Scientist: A lone tryptophan is the only aromatic residue in this site on our target, an anti-sigma factor antagonist from Cryptosporangium.

The target reads: MVEDEIWRLDVSVVDGTAWLRPQGDLDMETSPSLIRAAQREFAGGARRVVVDLSQITFVDSSGIGALVTLWRTIGESPGAFAISAPSRAAQSVLATTGIDGLIERVDSLAAPQGQV

The starting minibinder, our first working design, reads: HRRRRRRRRDDDDDEDVRILIRFIRNLIRWYRKFKNGGNPDKADMLLLIDIVLERIEEQMEKVDDDERRELKQLKERLEKIKEELESQ

Predicted structure:
Amino acid sequence: MVEDEIWRLDVSVVDGTAWLRPQGDLDMETSPSLIRAAQREFAGGARRVVVDLSQITFVDSSGIGALVTLWRTIGESPGAFAISAPSRAAQSVLATTGIDGLIERVDSLAAPQGQV
Amino acid sequence: HRRRRRRRRDDDDDEDVRILIRFIRNLIRWYRKFKNGGNPDKADMLLLIDIVLERIEEQMEKVDDDERRELKQLKERLEKIKEELESQ
């Protein structure tokens, strides 16, 4: 257990869009929290869910799998699921694997970045 | 990870291949850990495998013999997983 590398997930709802901003590693340990939060916001009435990847320091195949799960479930409605602002680490994996061509990318969040 | 300083475009290609190989190894490990539990979802796993197989094919002609051999081994492992999932 390493407390200094603790996962955080900030949620802001702006104009019917839920912006989720995870911080830290997106992997098998943390992906369930991201999935649950996104699905909760969508089930609670958000018309769009965006995952902001700007503070992700590491992502592996299970983390990418979480994004694919959300894309396949929430994104059944056109425009309902997107990602934004991938960090260099996240962009490297998305681009090298080709997943960035699958999931819609939108511009950065206009609301606060979820400082905690 | 031991890496000589940048030499040209080939260094960037080597970095991309290393990222891809690590991703694939992690994908295989993830599948085998949870294949009976319903996570990863079968459809999500098949999609990831198909995307990654295309990336392997794109890299196969661009890599050295050691990397090509490793990619061929990973490709074979992914193809077996794909067949297993498709038979369910």

Colleague: Its first two helices lie against the site, and all mutations are in the binder. Every structure and binding outcome here is computed, not measured.

Scientist: What does p.Asp16Ala/p.Trp30Leu do? Asp16 grazes target Thr96, while Trp30 covers target Ser61, Ser62 and Gly65.

Colleague: The mutant is predicted to bind more weakly. Ala16 still grazes Thr96, but Leu30 only brushes the serines, and binder Asn26 loses its packing against Ser61. Lost coverage is a plausible cause, though the mutations are not separated.

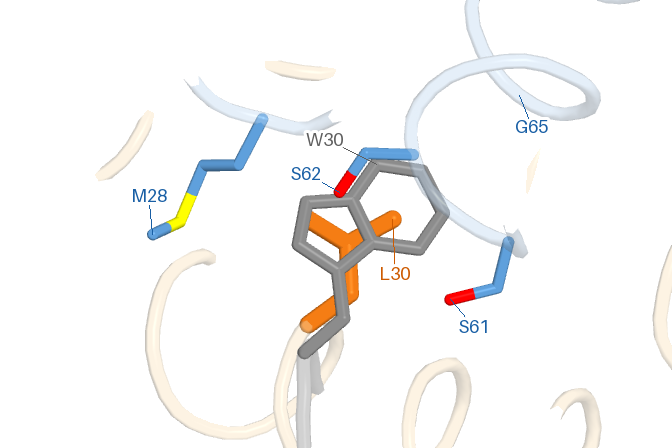
Binder p.Trp30Leu near target Met28, Ser61, Ser62 and Gly65, with the old side chain gray, the new one orange and target residues blue. In every panel, a dashed line is a polar contact in that particular model; the text counts only contacts that most of the models share.

Scientist: And p.Arg55Ala? This helix 2 arginine rests on target Thr97 and hydrogen-bonds to the backbone of Thr96.

Colleague: Predicted binding is tighter, making this the working design. Ala55 keeps the Thr97 contact, although the hydrogen bond goes, as does binder Asn26's packing against target Ser61. The contacts don't explain the gain; perhaps a long, charged side chain is costly to confine here.

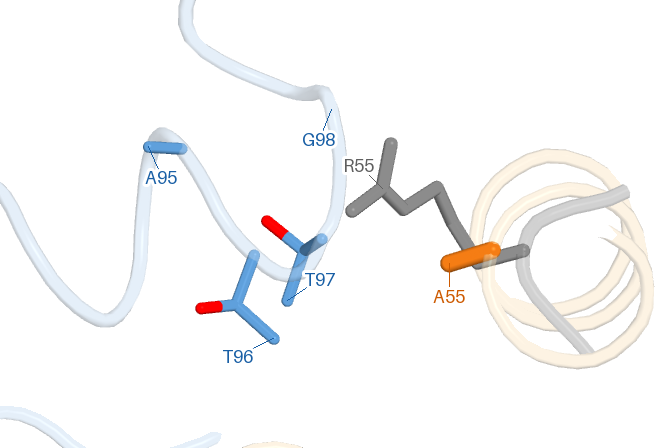
Binder p.Arg55Ala beside target Thr96, Thr97 and Gly98.

Scientist: How about p.Leu20Val/p.Leu27Ala, in helix 1? Leu20 leans on target Thr96, and Leu27 meets target Ser61 through packing and a backbone hydrogen bond.

Colleague: By the model, it is far less likely to bind, and no reliable placement emerges. Shortening both leucines may remove support from the interface or the binder's own core.

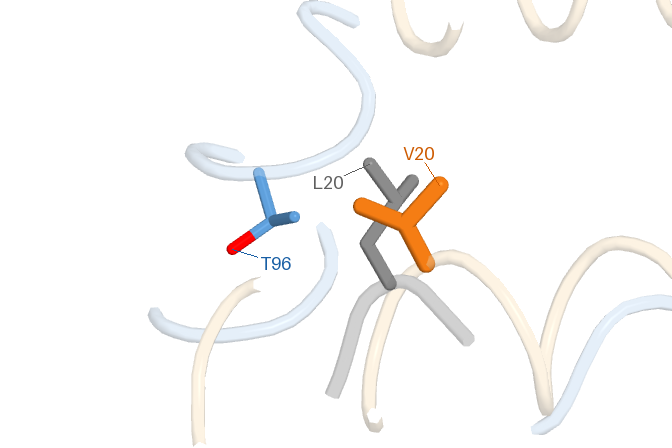
Binder p.Leu20Val beside target Thr96.

Scientist: Take p.Asp16Lys/p.Ile51Ser. Asp16 skims target Thr96, and Ile51 lies against target Gly98 and Ile99.

Colleague: This pair is predicted to bind more tightly and is carried forward. Lys16 rests on Thr96, Ser51 hydrogen-bonds to the backbone of target Thr97, and binder Leu47 gains contact with target Leu102. A small hydroxyl may suit that exposed backbone, but either mutation could be responsible.

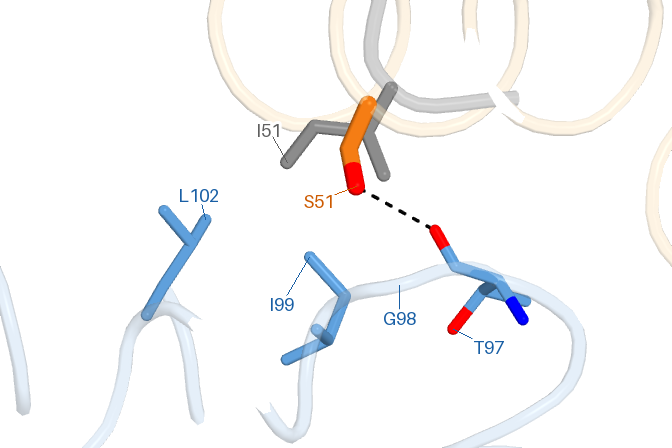
Binder p.Ile51Ser near target Thr97, Gly98, Ile99 and Leu102.

Scientist: What about p.Trp30Leu alone, replacing the ring over target Ser61, Ser62 and Gly65?

Colleague: It is predicted to bind much more weakly, and the model cannot settle on a complex. This isolates Trp30. Glycine and serine leave a shallow surface, which a broad, flat ring probably covers better than leucine can.

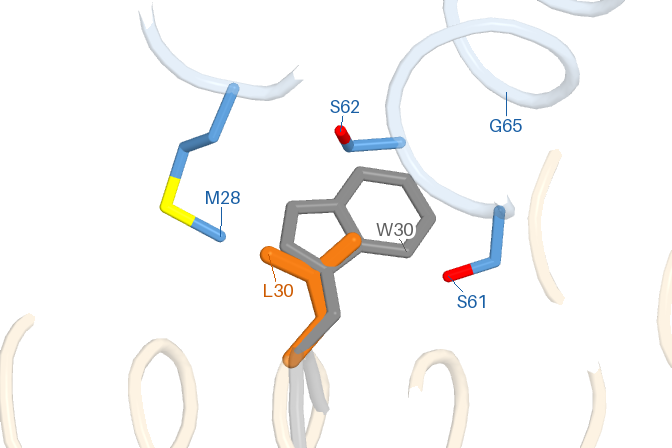
Binder p.Trp30Leu, overlaid on the working design's pose, near target Ser61, Ser62 and Gly65.

Scientist: Consider p.Lys33Glu/p.Asp44Tyr. Lys33 touches target Met28. Asp44 sits against target Val68, hydrogen-bonds to Thr69 and forms a salt bridge with Arg72.

Colleague: The model makes binding much less likely. Glu33 hardly reaches Met28, Tyr44 lies on target Gly65 and Val68 without either polar link, and binder Leu47 loses Val68. Removing Arg72's charge partner looks costly, though Glu33 may contribute.

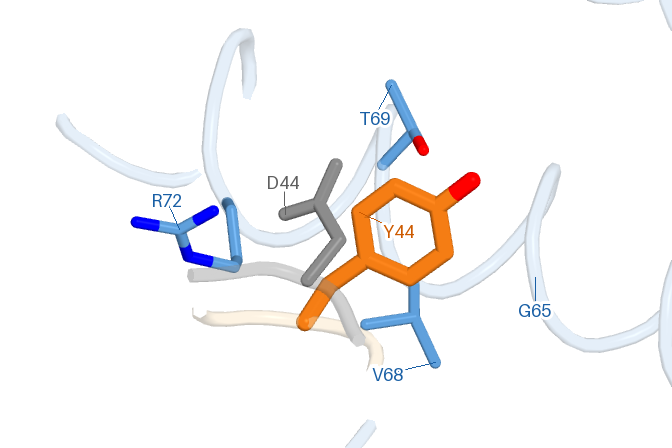
Binder p.Asp44Tyr near target Gly65, Val68, Thr69 and Arg72.

Scientist: And p.Lys33Val/p.Ala55Ser, where the old residues touch target Met28 and Thr97, respectively?

Colleague: Predicted binding is about the same, so the working design stays. Val33 keeps the Met28 contact, suggesting that lysine's charge is dispensable. Ser55 hydrogen-bonds to the target backbone at Thr96 and Thr97, but such bonds may only repay the cost of displacing water.

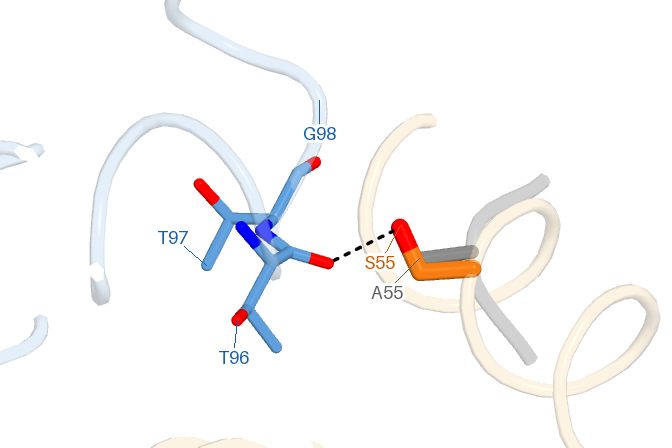
Binder p.Ala55Ser beside target Thr96, Thr97 and Gly98.

Scientist: What happens with p.Leu27Arg/p.Leu48Phe? Leu27 sits on target Ser61, and Leu48, in helix 2, contacts target Ile99.

Colleague: Much weaker binding is predicted, with no trustworthy arrangement of the chains. Arginine may bring charge into a buried spot, and phenylalanine may crowd its neighbours. Either could suffice.

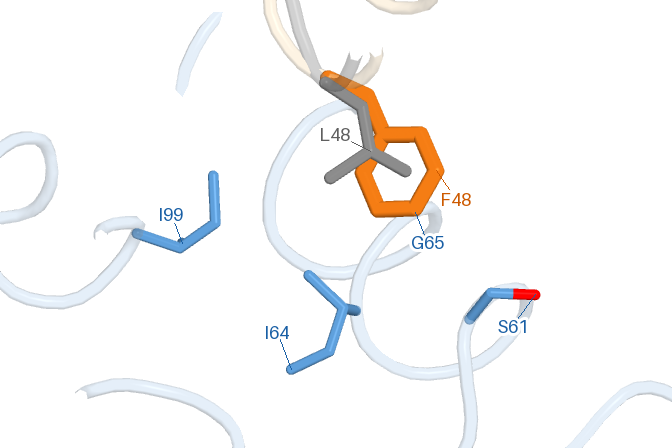
Binder p.Leu48Phe, overlaid on the working design's pose, near target Ser61, Ile64, Gly65 and Ile99.

Scientist: How does p.Leu47Met/p.Val52Gln fare? Leu47 nestles against target Val68, Leu102 and that tryptophan, Trp71. Val52 grazes target Thr97.

Colleague: It is far less likely to bind, by the model. Met47 retains Val68 and Trp71 but loses Leu102, while Gln52 rests against Thr97 and hydrogen-bonds to its backbone. Flexible methionine may fit the hydrophobic patch less well, but the contacts hardly explain so large a drop.

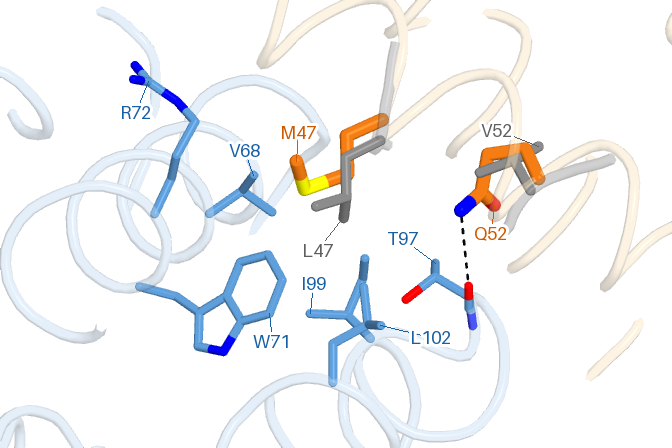
Binder p.Leu47Met/p.Val52Gln near target Val68, Trp71, Thr97 and Leu102.

Scientist: Then p.Leu20Thr/p.Lys33Ile? Leu20 contacts target Thr96, and Lys33 contacts target Met28.

Colleague: This mutant is predicted to bind far more weakly. Ile33 holds on to Met28, whereas Thr20 only skims Thr96. Since the similar Val33 was tolerated, suspicion falls on position 20, where threonine, like valine earlier, is shorter than leucine and less suited to a helix.

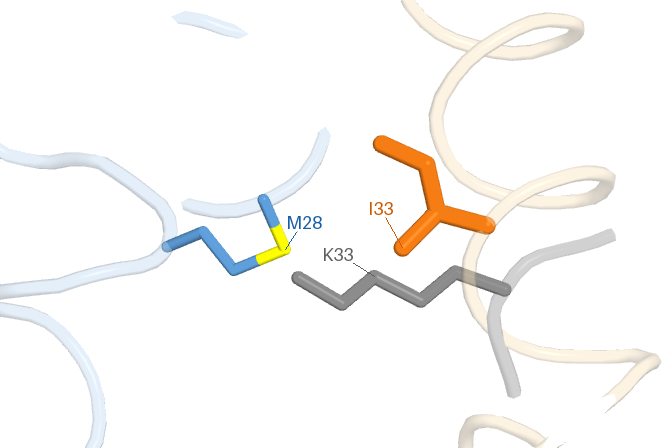
Binder p.Lys33Ile beside target Met28.

Scientist: What of p.Asp44Tyr/p.Val52Ser? Asp44 engages target Val68, Thr69 and Arg72, while Val52 lightly touches target Thr97.

Colleague: Binding becomes much less likely in the model. Tyr44 touches Val68 and Thr69 without the hydrogen bond or salt bridge, Ser52 has no lasting target contact, and binder Ala55 leaves Thr97. Both Tyr44 mutants fare badly, which implicates the lost aspartate without isolating it.

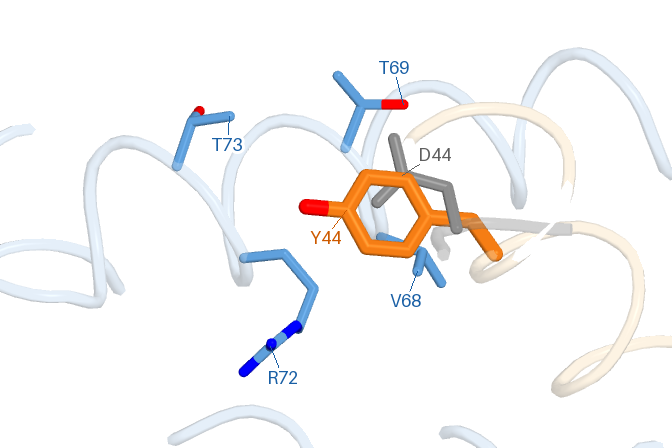
Binder p.Asp44Tyr near target Val68, Thr69 and Arg72.

Scientist: And p.Leu48Ile/p.Ala55Gln? Leu48 rests on target Ile99, and Ala55 on target Thr97.

Colleague: The prediction is tighter binding, and this becomes the working design. Ile48 now meets target Ile64 and Val68, while Gln55 stretches across target Thr96, Thr97 and Gly98. Isoleucine's branching may fit the hydrophobic surface better, and glutamine offers reach without arginine's charge. Their shares of the gain are unknown.

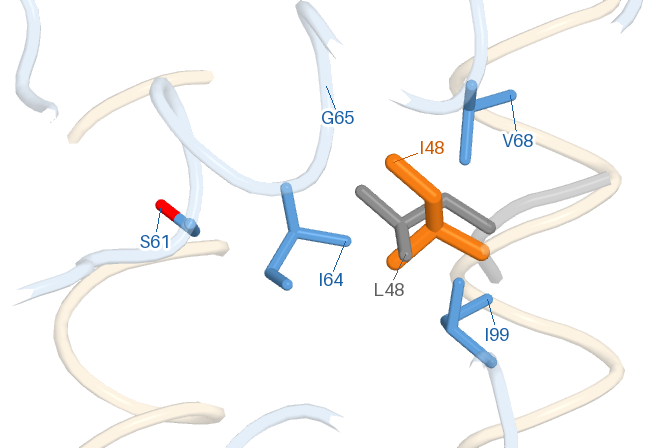
Binder p.Leu48Ile near target Ile64, Val68 and Ile99.

Scientist: Does p.Asp66Ala matter? Asp66, in helix 3, has no persistent contact with the target.

Colleague: Predicted binding is essentially unchanged, and the mutation is not kept. Ala66 makes no steady contact either, as fits a position away from the interface.

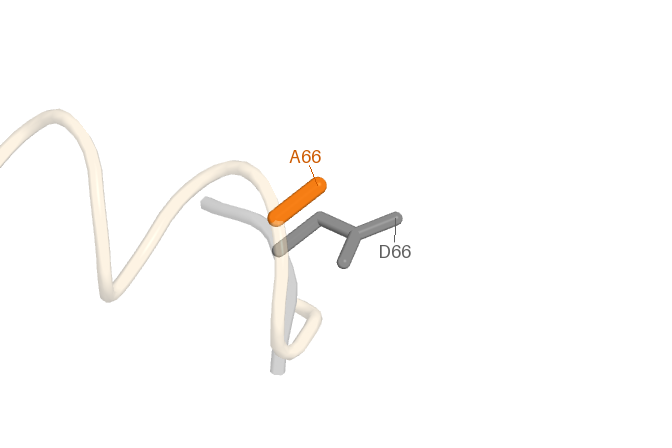
Binder p.Asp66Ala, with no target residue near enough to be drawn.

Scientist: What about p.Ile19Ser/p.Trp30Leu? Ile19 lies on target Val93 and Thr96, and Trp30 spans target Ser61, Ser62 and Gly65.

Colleague: It is predicted to bind more weakly. Ser19 merely brushes target Ser92 and Thr96, Leu30 retains only Ser61, and binder Gln55 loses Thr96. Both mutations shrink the nonpolar contact, but Leu30 was harmful alone, so Ser19's effect is uncertain.

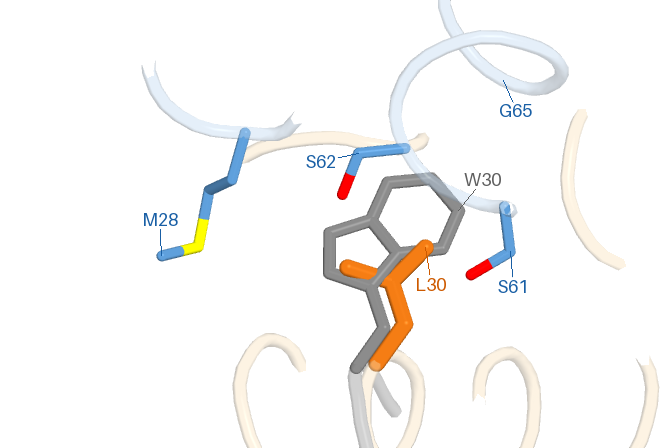
Binder p.Trp30Leu near target Ser61, Ser62 and Gly65.

Scientist: Take p.Leu47Tyr/p.Ile48Asn. Leu47 contacts target Val68 and Trp71, and Ile48 contacts target Ile64 and Val68.

Colleague: By the model, binding is far less likely, and no dependable docking is found. Tyrosine may be too bulky beside Trp71, while asparagine would put a polar amide against hydrocarbon with little to hydrogen-bond to.

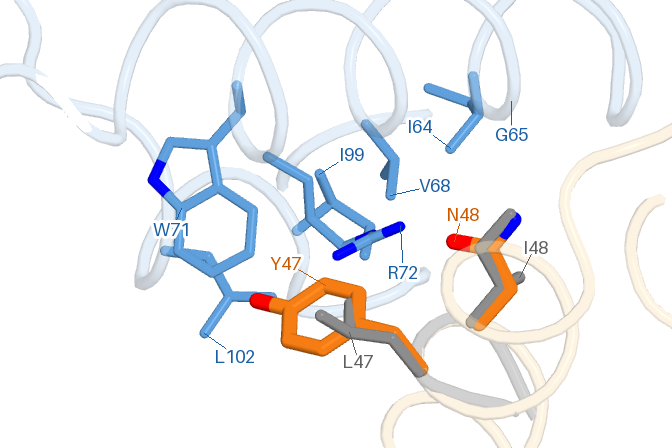
Binder p.Leu47Tyr/p.Ile48Asn, overlaid on the working design's pose, near target Ile64, Val68 and Trp71.

Scientist: And p.Phe34Leu/p.Gln55Leu? Phe34 touches target Met28, and Gln55 lies along target Thr96, Thr97 and Gly98.

Colleague: Predicted binding is much weaker, and the binder's position is unresolved. Aromatic rings pair well with methionine, so losing Phe34 may matter. Leucine at 55 may also cover backbone groups it cannot hydrogen-bond to.

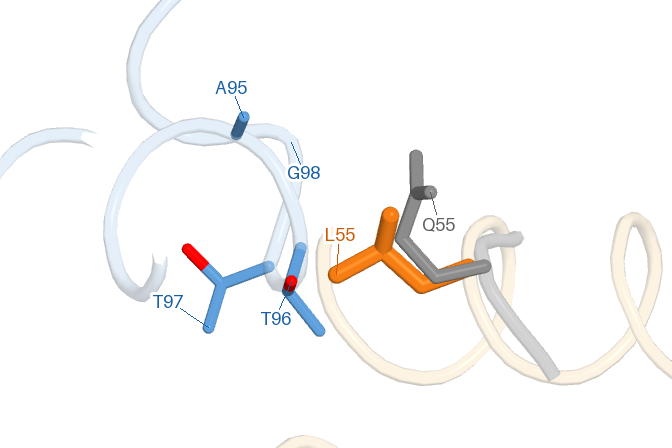
Binder p.Gln55Leu, overlaid on the working design's pose, near target Thr96, Thr97 and Gly98.

Scientist: Which design comes out best overall?

Colleague: Relative to the start, it is p.Asp16Lys/p.Leu48Ile/p.Ile51Ser/p.Arg55Gln. It is predicted to bind far more tightly, with a confidently modelled interface.

Its sequence is: HRRRRRRRRDDDDDEKVRILIRFIRNLIRWYRKFKNGGNPDKADMLLIIDSVLEQIEEQMEKVDDDERRELKQLKERLEKIKEELESQ

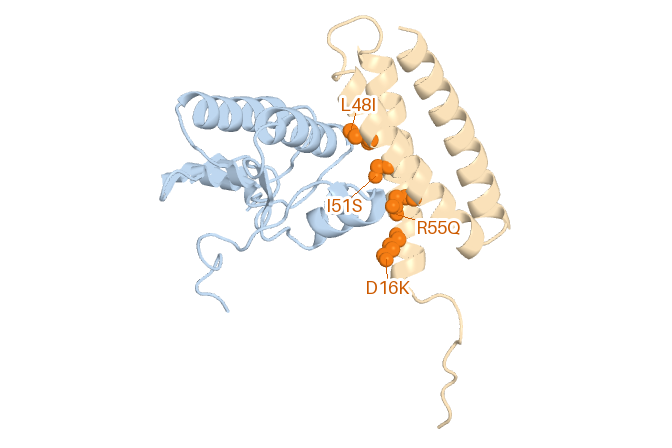
The whole final complex, with the target pale blue, the binder pale orange and side chains that differ from the start as orange spheres.

Scientist: So what does this target want from a binder?

Colleague: On helix 1, the predictions most clearly favor the broad ring of Trp30 over target Ser61, Ser62 and Gly65. They also support keeping Leu20, Leu27 and Phe34, though these changed only in pairs. Binder Phe23, against target Ile64 and Val93, and Asn26, hydrogen-bonded to Ser61, sit in the interface but are untested.

On helix 2, they favor the acidic Asp44 facing target Thr69 and Arg72, and the branched hydrophobic Leu47 and Ile48 against target Ile64, Val68 and Trp71. Near target Thr96 to Gly98, they lean toward uncharged polar residues, Ser51 and Gln55, with Val52 retained.

They argue against shrinking the helix 1 hydrophobic residues, trading Asp44 for tyrosine, putting aromatic or polar side chains at 47 and 48, or keeping arginine at 55. An extra hydrogen bond does not by itself guarantee tighter predicted binding.